# Fitting a nanobody to a bacterial acetyltransferase

How do you grip a surface made of helix flanks and glycine-bearing loops? This site on a bacterial GNAT family acetyltransferase mixes greasy side chains with amides, positive charges and exposed backbone. A binder has to cover the oily parts without stranding the polar ones.

The target sequence: MNIKLSTRRNLTLNNILPLYRANEWSAADKPDVLLSALTNSHSLITAWDGDNLVGLGNAISDGHLGVYYPHLLVHPSYQGRGIGYMIMNKMQEIYGGFHMQMLTADGKAIAFYKKIGFERAGQTEPMWIYSGGEH

The starting nanobody: DVQLQESGGGLVQAGGSLRLSCAASGSVSSFYLMGWWRQAPGKEREFVARIMSDGSTALADSVKGRFTISIDSAENTLALQMNRLKPEDTAVYYCFATSEDEYWGQGTQVTVSS

Predicted complex (target, then binder):
Amino acid sequence: MNIKLSTRRNLTLNNILPLYRANEWSAADKPDVLLSALTNSHSLITAWDGDNLVGLGNAISDGHLGVYYPHLLVHPSYQGRGIGYMIMNKMQEIYGGFHMQMLTADGKAIAFYKKIGFERAGQTEPMWIYSGGEH
Amino acid sequence: DVQLQESGGGLVQAGGSLRLSCAASGSVSSFYLMGWWRQAPGKEREFVARIMSDGSTALADSVKGRFTISIDSAENTLALQMNRLKPEDTAVYYCFATSEDEYWGQGTQVTVSS
């Protein structure tokens, strides 16, 4: 597998929209907002097969105590090949020592994150005001 | 195809120690992540510990402070040092590794008597 990771922020809409649309994520419905959100992240890790963006993950953080992982996605044709683990490996280099790493997950993503060591937050309940579409 | 083989299980009294090893047919440096899961009778398989390729580790809350995970690159093995064992640690322990595919060992029985 010739997948290469990058931390560069020089993404274009032509890079990201095929990835988001193939995964049917509603964030693709607001392309300029999506691009701004990704490029302004505390960390942005992208996965490439040649010139094709096949995966990405981003992180929001104060840089010291906590991190939240809003997006981790891999093109459906590239899923099941460990790309998510490659991306989260890079994230652990940065955030593995932080007091708190948080995310939300559904479906088979729950099992993936459990293999990395994420678990339910005990008796703590996440709280949100949610205005997005369905995933 | 990668083969994972666990060893080091057995019977031990509560408070005792065991060291599990997992030998891989490929280089341990080729995996993104290696780890240990366990399954007690009648329970779902549960996460115990993992080590990433950068050396970072995570352990389940139930074993923090008692278990240590490590890679021995010279022996090409993953290890789990289990100290202060409790009867609730009784389970079949499975080695797990990921690269392009996910690989599981066949498991080794750990039994902790009270």
């Amino acid at each position: 597998m010739n997948i290469k990771l990058s931390t560069r922020r020089n993404l274009t809409l032509n890079n990201i929209l095929p990835l988001y649309r193939a995964n049917e994520w509603s964030a693709a419905d607001k392309p300029d907002v999506l691009l701004s959100a990704l490029t302004n992240s505390h960390s942005l890790i992208t996965a490439w097969d040649g010139d094709n963006l096949v995966g990405l993950g981003n992180a929001i953080s104060d840089g010291h105590l906590g991190v939240y992982y809003p997006h981790l996605l891999v093109h459906p044709s590239y899923q099941g090949r460990g790309i998510g683990y490659m991306i989260m490996n890079k994230m652990q280099e940065i955030y593995g020592g932080f007091h708190m790493q948080m995310l939300t997950a559904d479906g088979k993503a729950i099992a993936f994150y459990k293999k990395i060591g994420f678990e339910r937050a005990g008796q703590t309940e996440p709280m949100w005001i949610y205005s997005g579409g369905e995933h | 195809d990668v083969q994972l083989q666990e060893s080091g299980g057995g019977l031990v009294q509560a408070g005792g120690s065991l060291r599990l090893s997992c030998a891989a047919s490929g280089s341990v440096s080729s995996f993104y992540l290696m780890g240990w899961w366990r399954q007690a009778p009648g329970k779902e398989r549960e996460f115990v510990a993992r080590i990433m390729s950068d050396g970072s580790t995570a352990l389940a809350d139930s074993v923090k402070g008692r278990f240590t995970i490590s890679i021995d690159s010279a022996e090409n093995t993953l290890a789990l040092q289990m100290n202060r064992l409790k009867p609730e640690d009784t389970a079949v322990y499975y080695c797990f590794a990921t690269s392009e595919d996910e690989y599981w060992g066949q498991g080794t029985q750990v039994t902790v008597s009270s």

Residues are numbered sequentially along each chain, not by an antibody scheme. Every structure and outcome here is a computer prediction, with nothing measured at the bench. Each round alters the template, meaning the best design so far.

1. The first round pairs L33I in CDR1 with D54G in CDR2. The binder's L33 rests on target Y85 and I116, while D54 lies against target E93, a like charge. Predicted affinity rises, and the pair enters the template. I33 keeps the same partners, G54 only grazes the target, and binder M52 leaves I116. Relief of charge repulsion is a plausible reason, though neither change is tested alone.

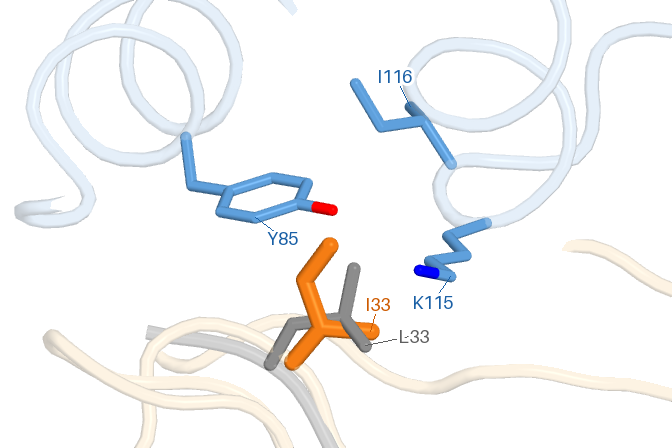
L33I beside target Y85, K115 and I116, with the old side chain gray, the new one orange and target residues blue. In every panel, a dashed line is a polar contact in that particular model; some don't hold up in repeat predictions, and the text doesn't count them.

2. Next comes M52L, in CDR2, where the methionine leans on target N89 and Q92. The change is predicted to destabilize the complex, so the template keeps M52. Leucine touches the same residues, and the contacts leave the loss unexplained.

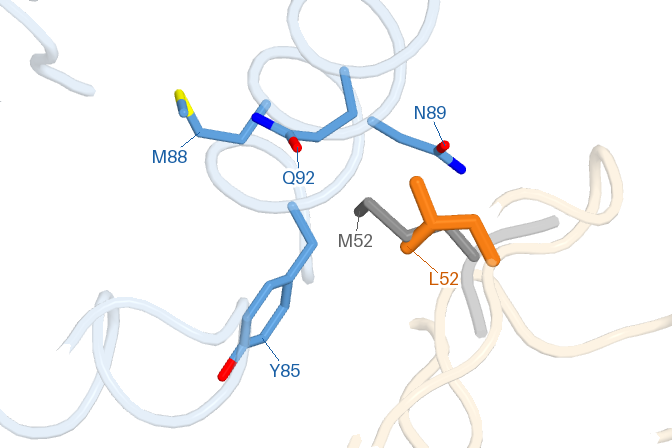
M52L with target Y85, M88, N89 and Q92.

3. A58L in CDR2 arrives with T98E in CDR3. The binder's A58 just brushes target I116, and T98 sits against target Y85. Predicted affinity rises, and both are carried forward. L58 reaches target G117, while E98 stays on Y85, hydrogen-bonds to it and forms a salt bridge with target K115. Elsewhere, binder Y32 engages target R81, and M52 trades Q92 for Y85. Better charge pairing and added packing may both contribute.

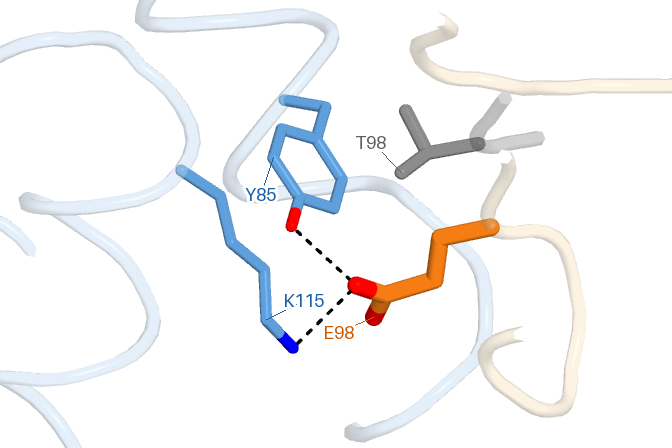
T98E with target Y85 and K115.

4. This round combines L58Y with S99P in CDR3. The binder's L58 lies on target G117, and S99 hardly meets target G80. Predicted affinity falls sharply, and the template stands. Y58 still covers G117, while P99 has no lasting contact. The ring may be too bulky, or proline may constrain the loop awkwardly.

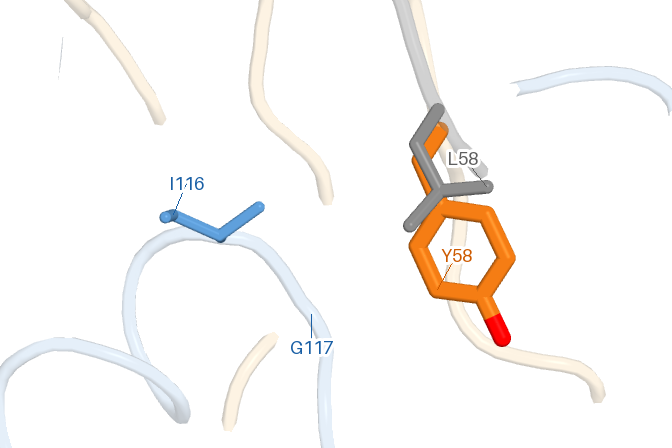
L58Y with target I116 and G117.

5. Y32F in CDR1 is paired with E100G in CDR3. The binder's Y32 lies across target R81, G82 and Y85 and hydrogen-bonds to the R81 backbone, while E100 skims target G80. Predicted affinity holds about level, so the template stays. F32 preserves the packing without the hydrogen bond, and G100 remains peripheral. Binder S56 gains a backbone bond to target N89 as binder R50 loses its bond to target Q92. The ring at 32 seems to matter more than its hydroxyl.

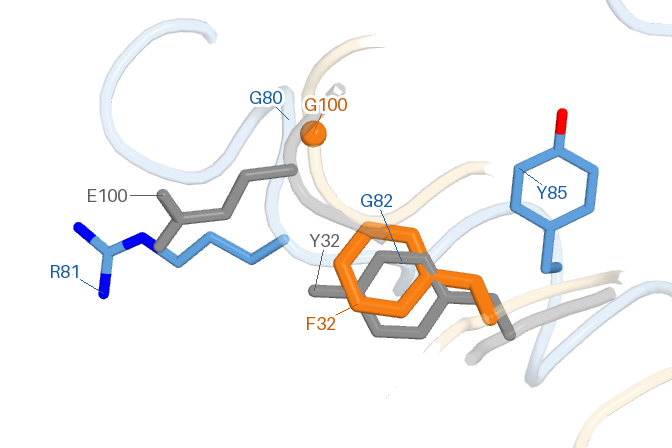
Y32F and E100G with target G80, R81, G82 and Y85.

6. Y32E comes with R50V in CDR2. Y32 covers the patch around target R81, while binder R50 rests on target I116 and hydrogen-bonds to its backbone and to Q92. The pair is predicted to destabilize the complex severely and is dropped. No reliable binding pose emerges. Losing an aromatic surface and a long hydrogen-bond donor together may be too much.

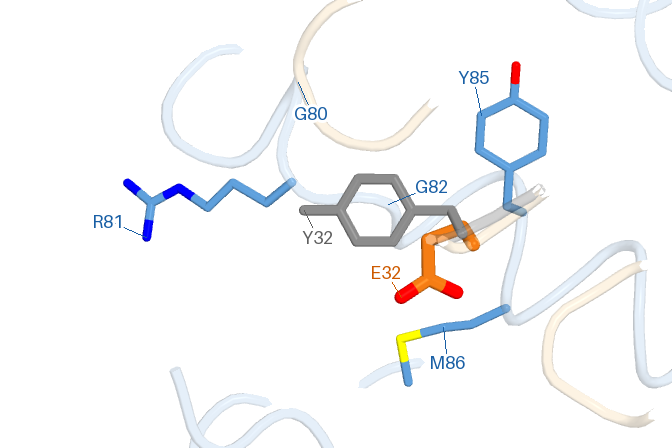
Y32E overlaid on the template's pose, with target G80, R81, G82, Y85 and M86.

7. S53R changes a CDR2 serine that has no lasting contact in the template. Predicted affinity is essentially unchanged, and the serine stays. Arginine finds no steady partner either. The bond from binder R50 to target Q92 again disappears, suggesting that it is dispensable.

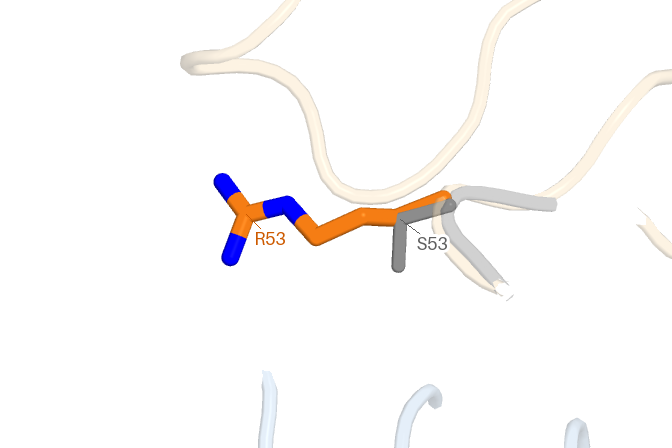
S53R, with no target residue near enough to draw.

8. M52L is now tried on a template containing L58 and E98, where the methionine touches target Y85, M88, N89 and I116. Predicted affinity rises, and L52 joins the template. Leucine contacts only N89. Binder S56 gains a backbone bond to N89, binder I33 shifts from target I116 to K115, and R50 releases Q92. The loops may settle differently on this background, though the contacts do not fully explain the reversal from round 2. A change's value can depend on the rest of the design.

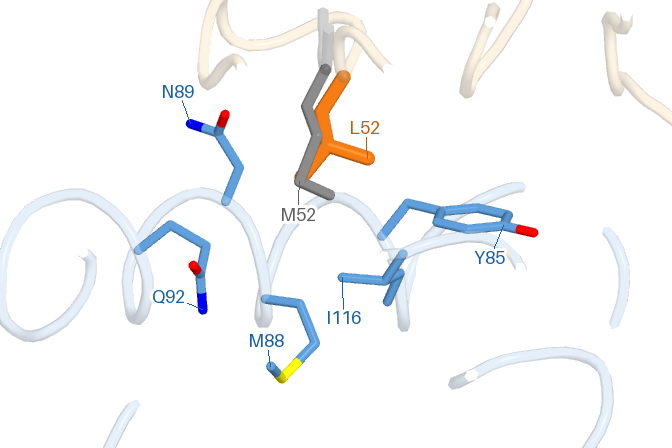
M52L with target Y85, M88, N89, Q92 and I116.

9. I33K is combined with F96V in CDR3. Both original binder residues press against target K115, and I33 also touches Y85. Predicted affinity falls steeply, and neither is kept. The variant has no dependable pose. A new lysine could repel K115, while valine offers less surface for that residue's hydrocarbon stem.

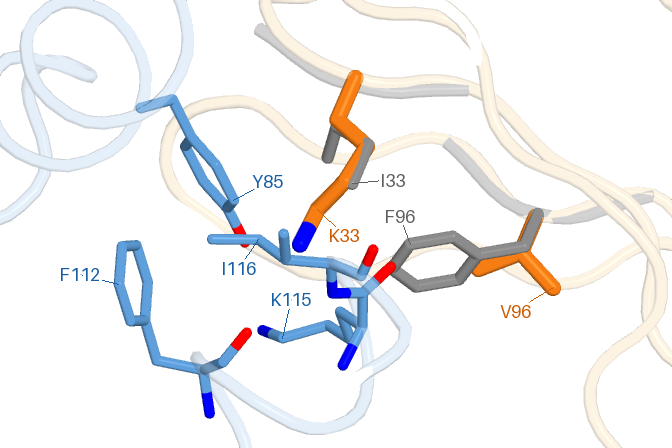
I33K and F96V overlaid on the template's pose, with target Y85, F112, K115 and I116.

10. Here the changes are R50Y and E100L. The binder's R50 holds target I116 through packing and a backbone hydrogen bond, and E100 grazes target G80. A large fall in predicted affinity leaves the template as it is. The binding geometry becomes uncertain. Since position 100 tolerates glycine in round 5, suspicion falls on losing arginine, whose reach to a backbone carbonyl is hard to mimic.

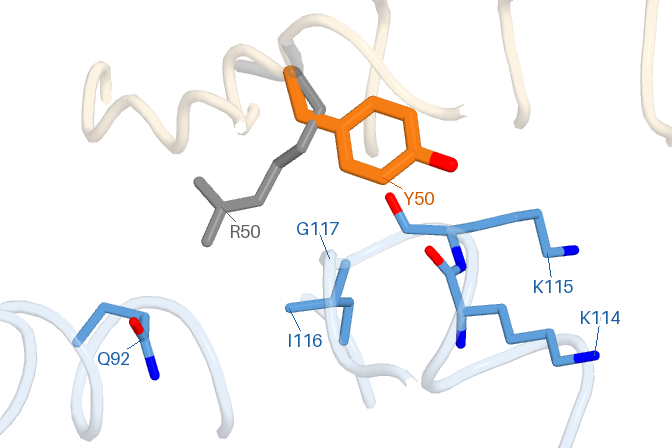
R50Y overlaid on the template's pose, with target Q92, K114, K115, I116 and G117.

11. Y32P and L52F come together. The binder's Y32 spans target R81, G82 and Y85, and L52 sits on target N89. The pair is predicted to destabilize the complex greatly and is set aside. P32 loses R81, and the bond from binder S56 to N89 goes. F52 spreads over target Y85, M88, N89 and I116, and binder E100 gains a backbone bond to target G80. These gains may not offset a missing ring at 32 or crowding at 52.

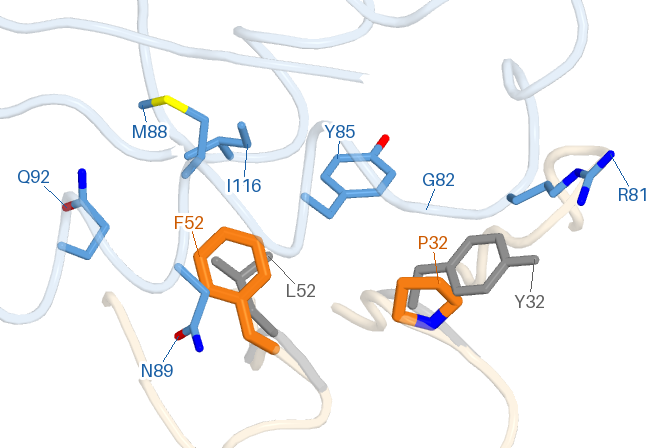
L52F and Y32P with target R81, G82, Y85, M88, N89, Q92 and I116.

12. F96H alters only the binder ring that lies against target K115. Predicted affinity falls, so F96 remains. Histidine still touches K115, but its smaller, more polar ring probably makes a poorer partner for the lysine's stem and charged tip.

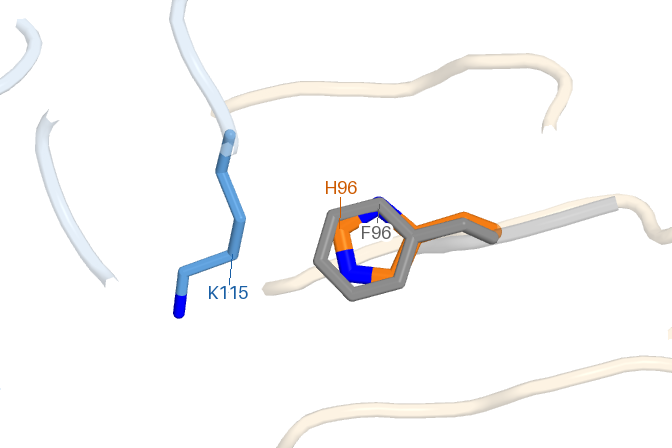
F96H with target K115.

13. L58Y is now paired with E98L. The binder's L58 covers target G117, while E98 bonds to target Y85 and K115. Predicted affinity falls heavily, and the template is retained. No trustworthy pose is found. Leucine can supply neither of the glutamate's polar bonds, but Y58 also features in round 4's loss, so either change could be responsible.

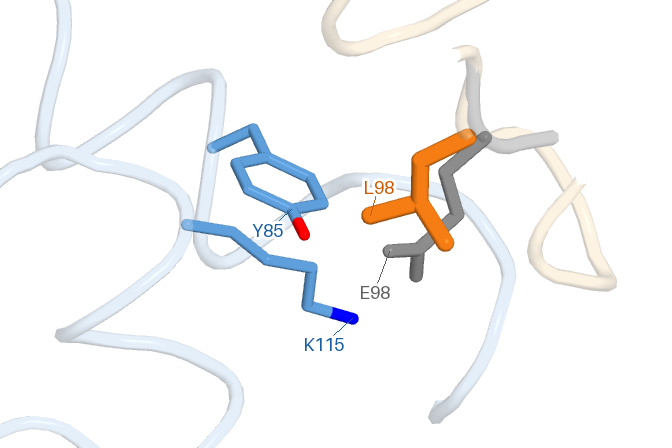
E98L overlaid on the template's pose, with target Y85 and K115.

14. R50E comes with G54A. The binder's R50 bonds to the backbone of target I116, and G54 lightly touches target N89. The changes are predicted to destabilize the complex strongly and are discarded. The pose cannot be placed with confidence. Glutamate cannot donate arginine's hydrogen bond, and alanine may also restrict the CDR2 turn.

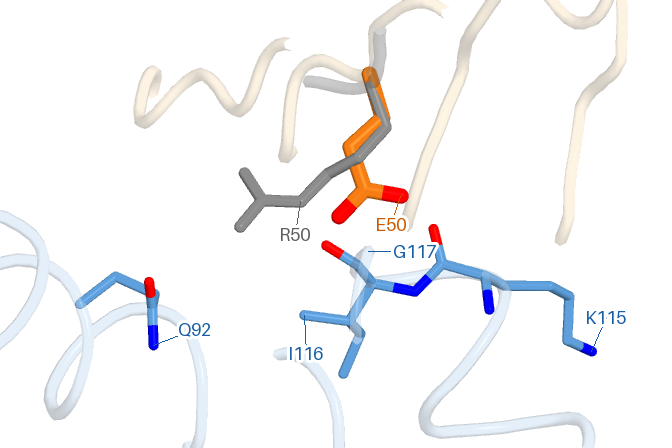
R50E overlaid on the template's pose, with target Q92, K115, I116 and G117.

15. G54S is joined by E98D. The binder's G54 grazes target N89, and E98 links target Y85 and K115. Predicted affinity falls a long way, so the template is unchanged. Yet D98 keeps the same interactions, and S54 hydrogen-bonds to N89 while binder S56 loses its bond there. The contacts explain little, though a shorter acid or a less flexible turn could strain the fit.

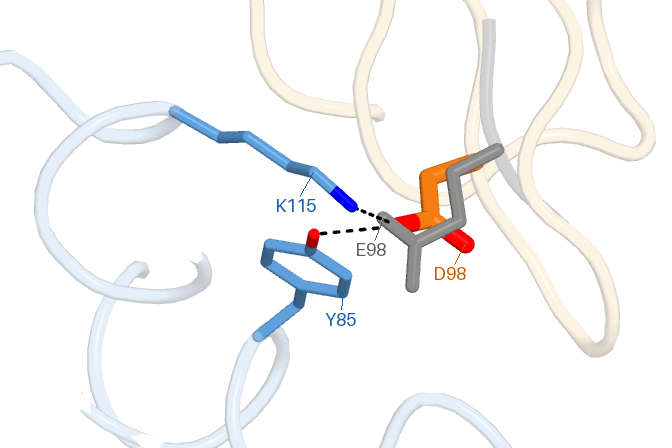
E98D with target Y85 and K115.

The best design overall comes from round 8 and carries L33I, M52L, D54G, A58L and T98E. Its interface is modelled with confidence, and its predicted affinity is far above that of the start.

The final sequence: DVQLQESGGGLVQAGGSLRLSCAASGSVSSFYIMGWWRQAPGKEREFVARILSGGSTLLADSVKGRFTISIDSAENTLALQMNRLKPEDTAVYYCFAESEDEYWGQGTQVTVSS

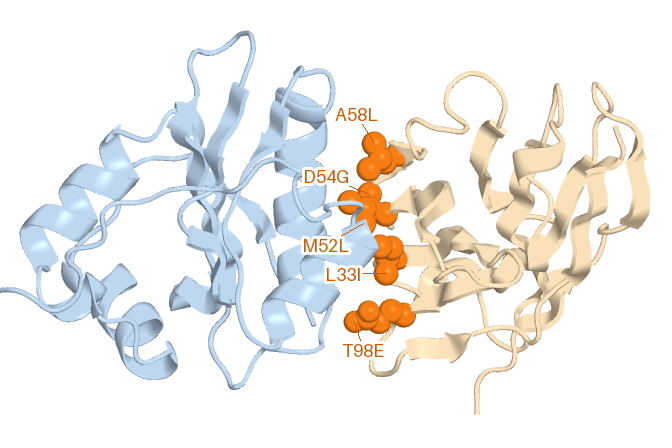
The final complex, with the target pale blue, the binder pale orange and side chains that differ from the start as orange spheres.

So what does this target want? The predictions favor surrounding its Y85 and K115 with both greasy and acidic binder residues: isoleucine at 33 and phenylalanine at 96 for packing, with glutamates at 98 and 102 for the lysine's charge. They favor an aromatic ring at binder position 32, over target R81, G82 and Y85, and arginine at 50 for the target's I116 backbone. Binder L58 and framework F47 cover target G117. Target N89 is met by backbone hydrogen bonds from binder G55 and S56, with glycine at 54 and, once L58 and E98 are present, leucine at 52.

The predictions argue against histidine at binder position 96. With less certainty, because these changes come in pairs, they also disfavor replacing R50, losing the ring at 32, lysine at 33, bulky rings at 52 or 58, an acid at 54 beside target E93, and shortening or neutralizing E98.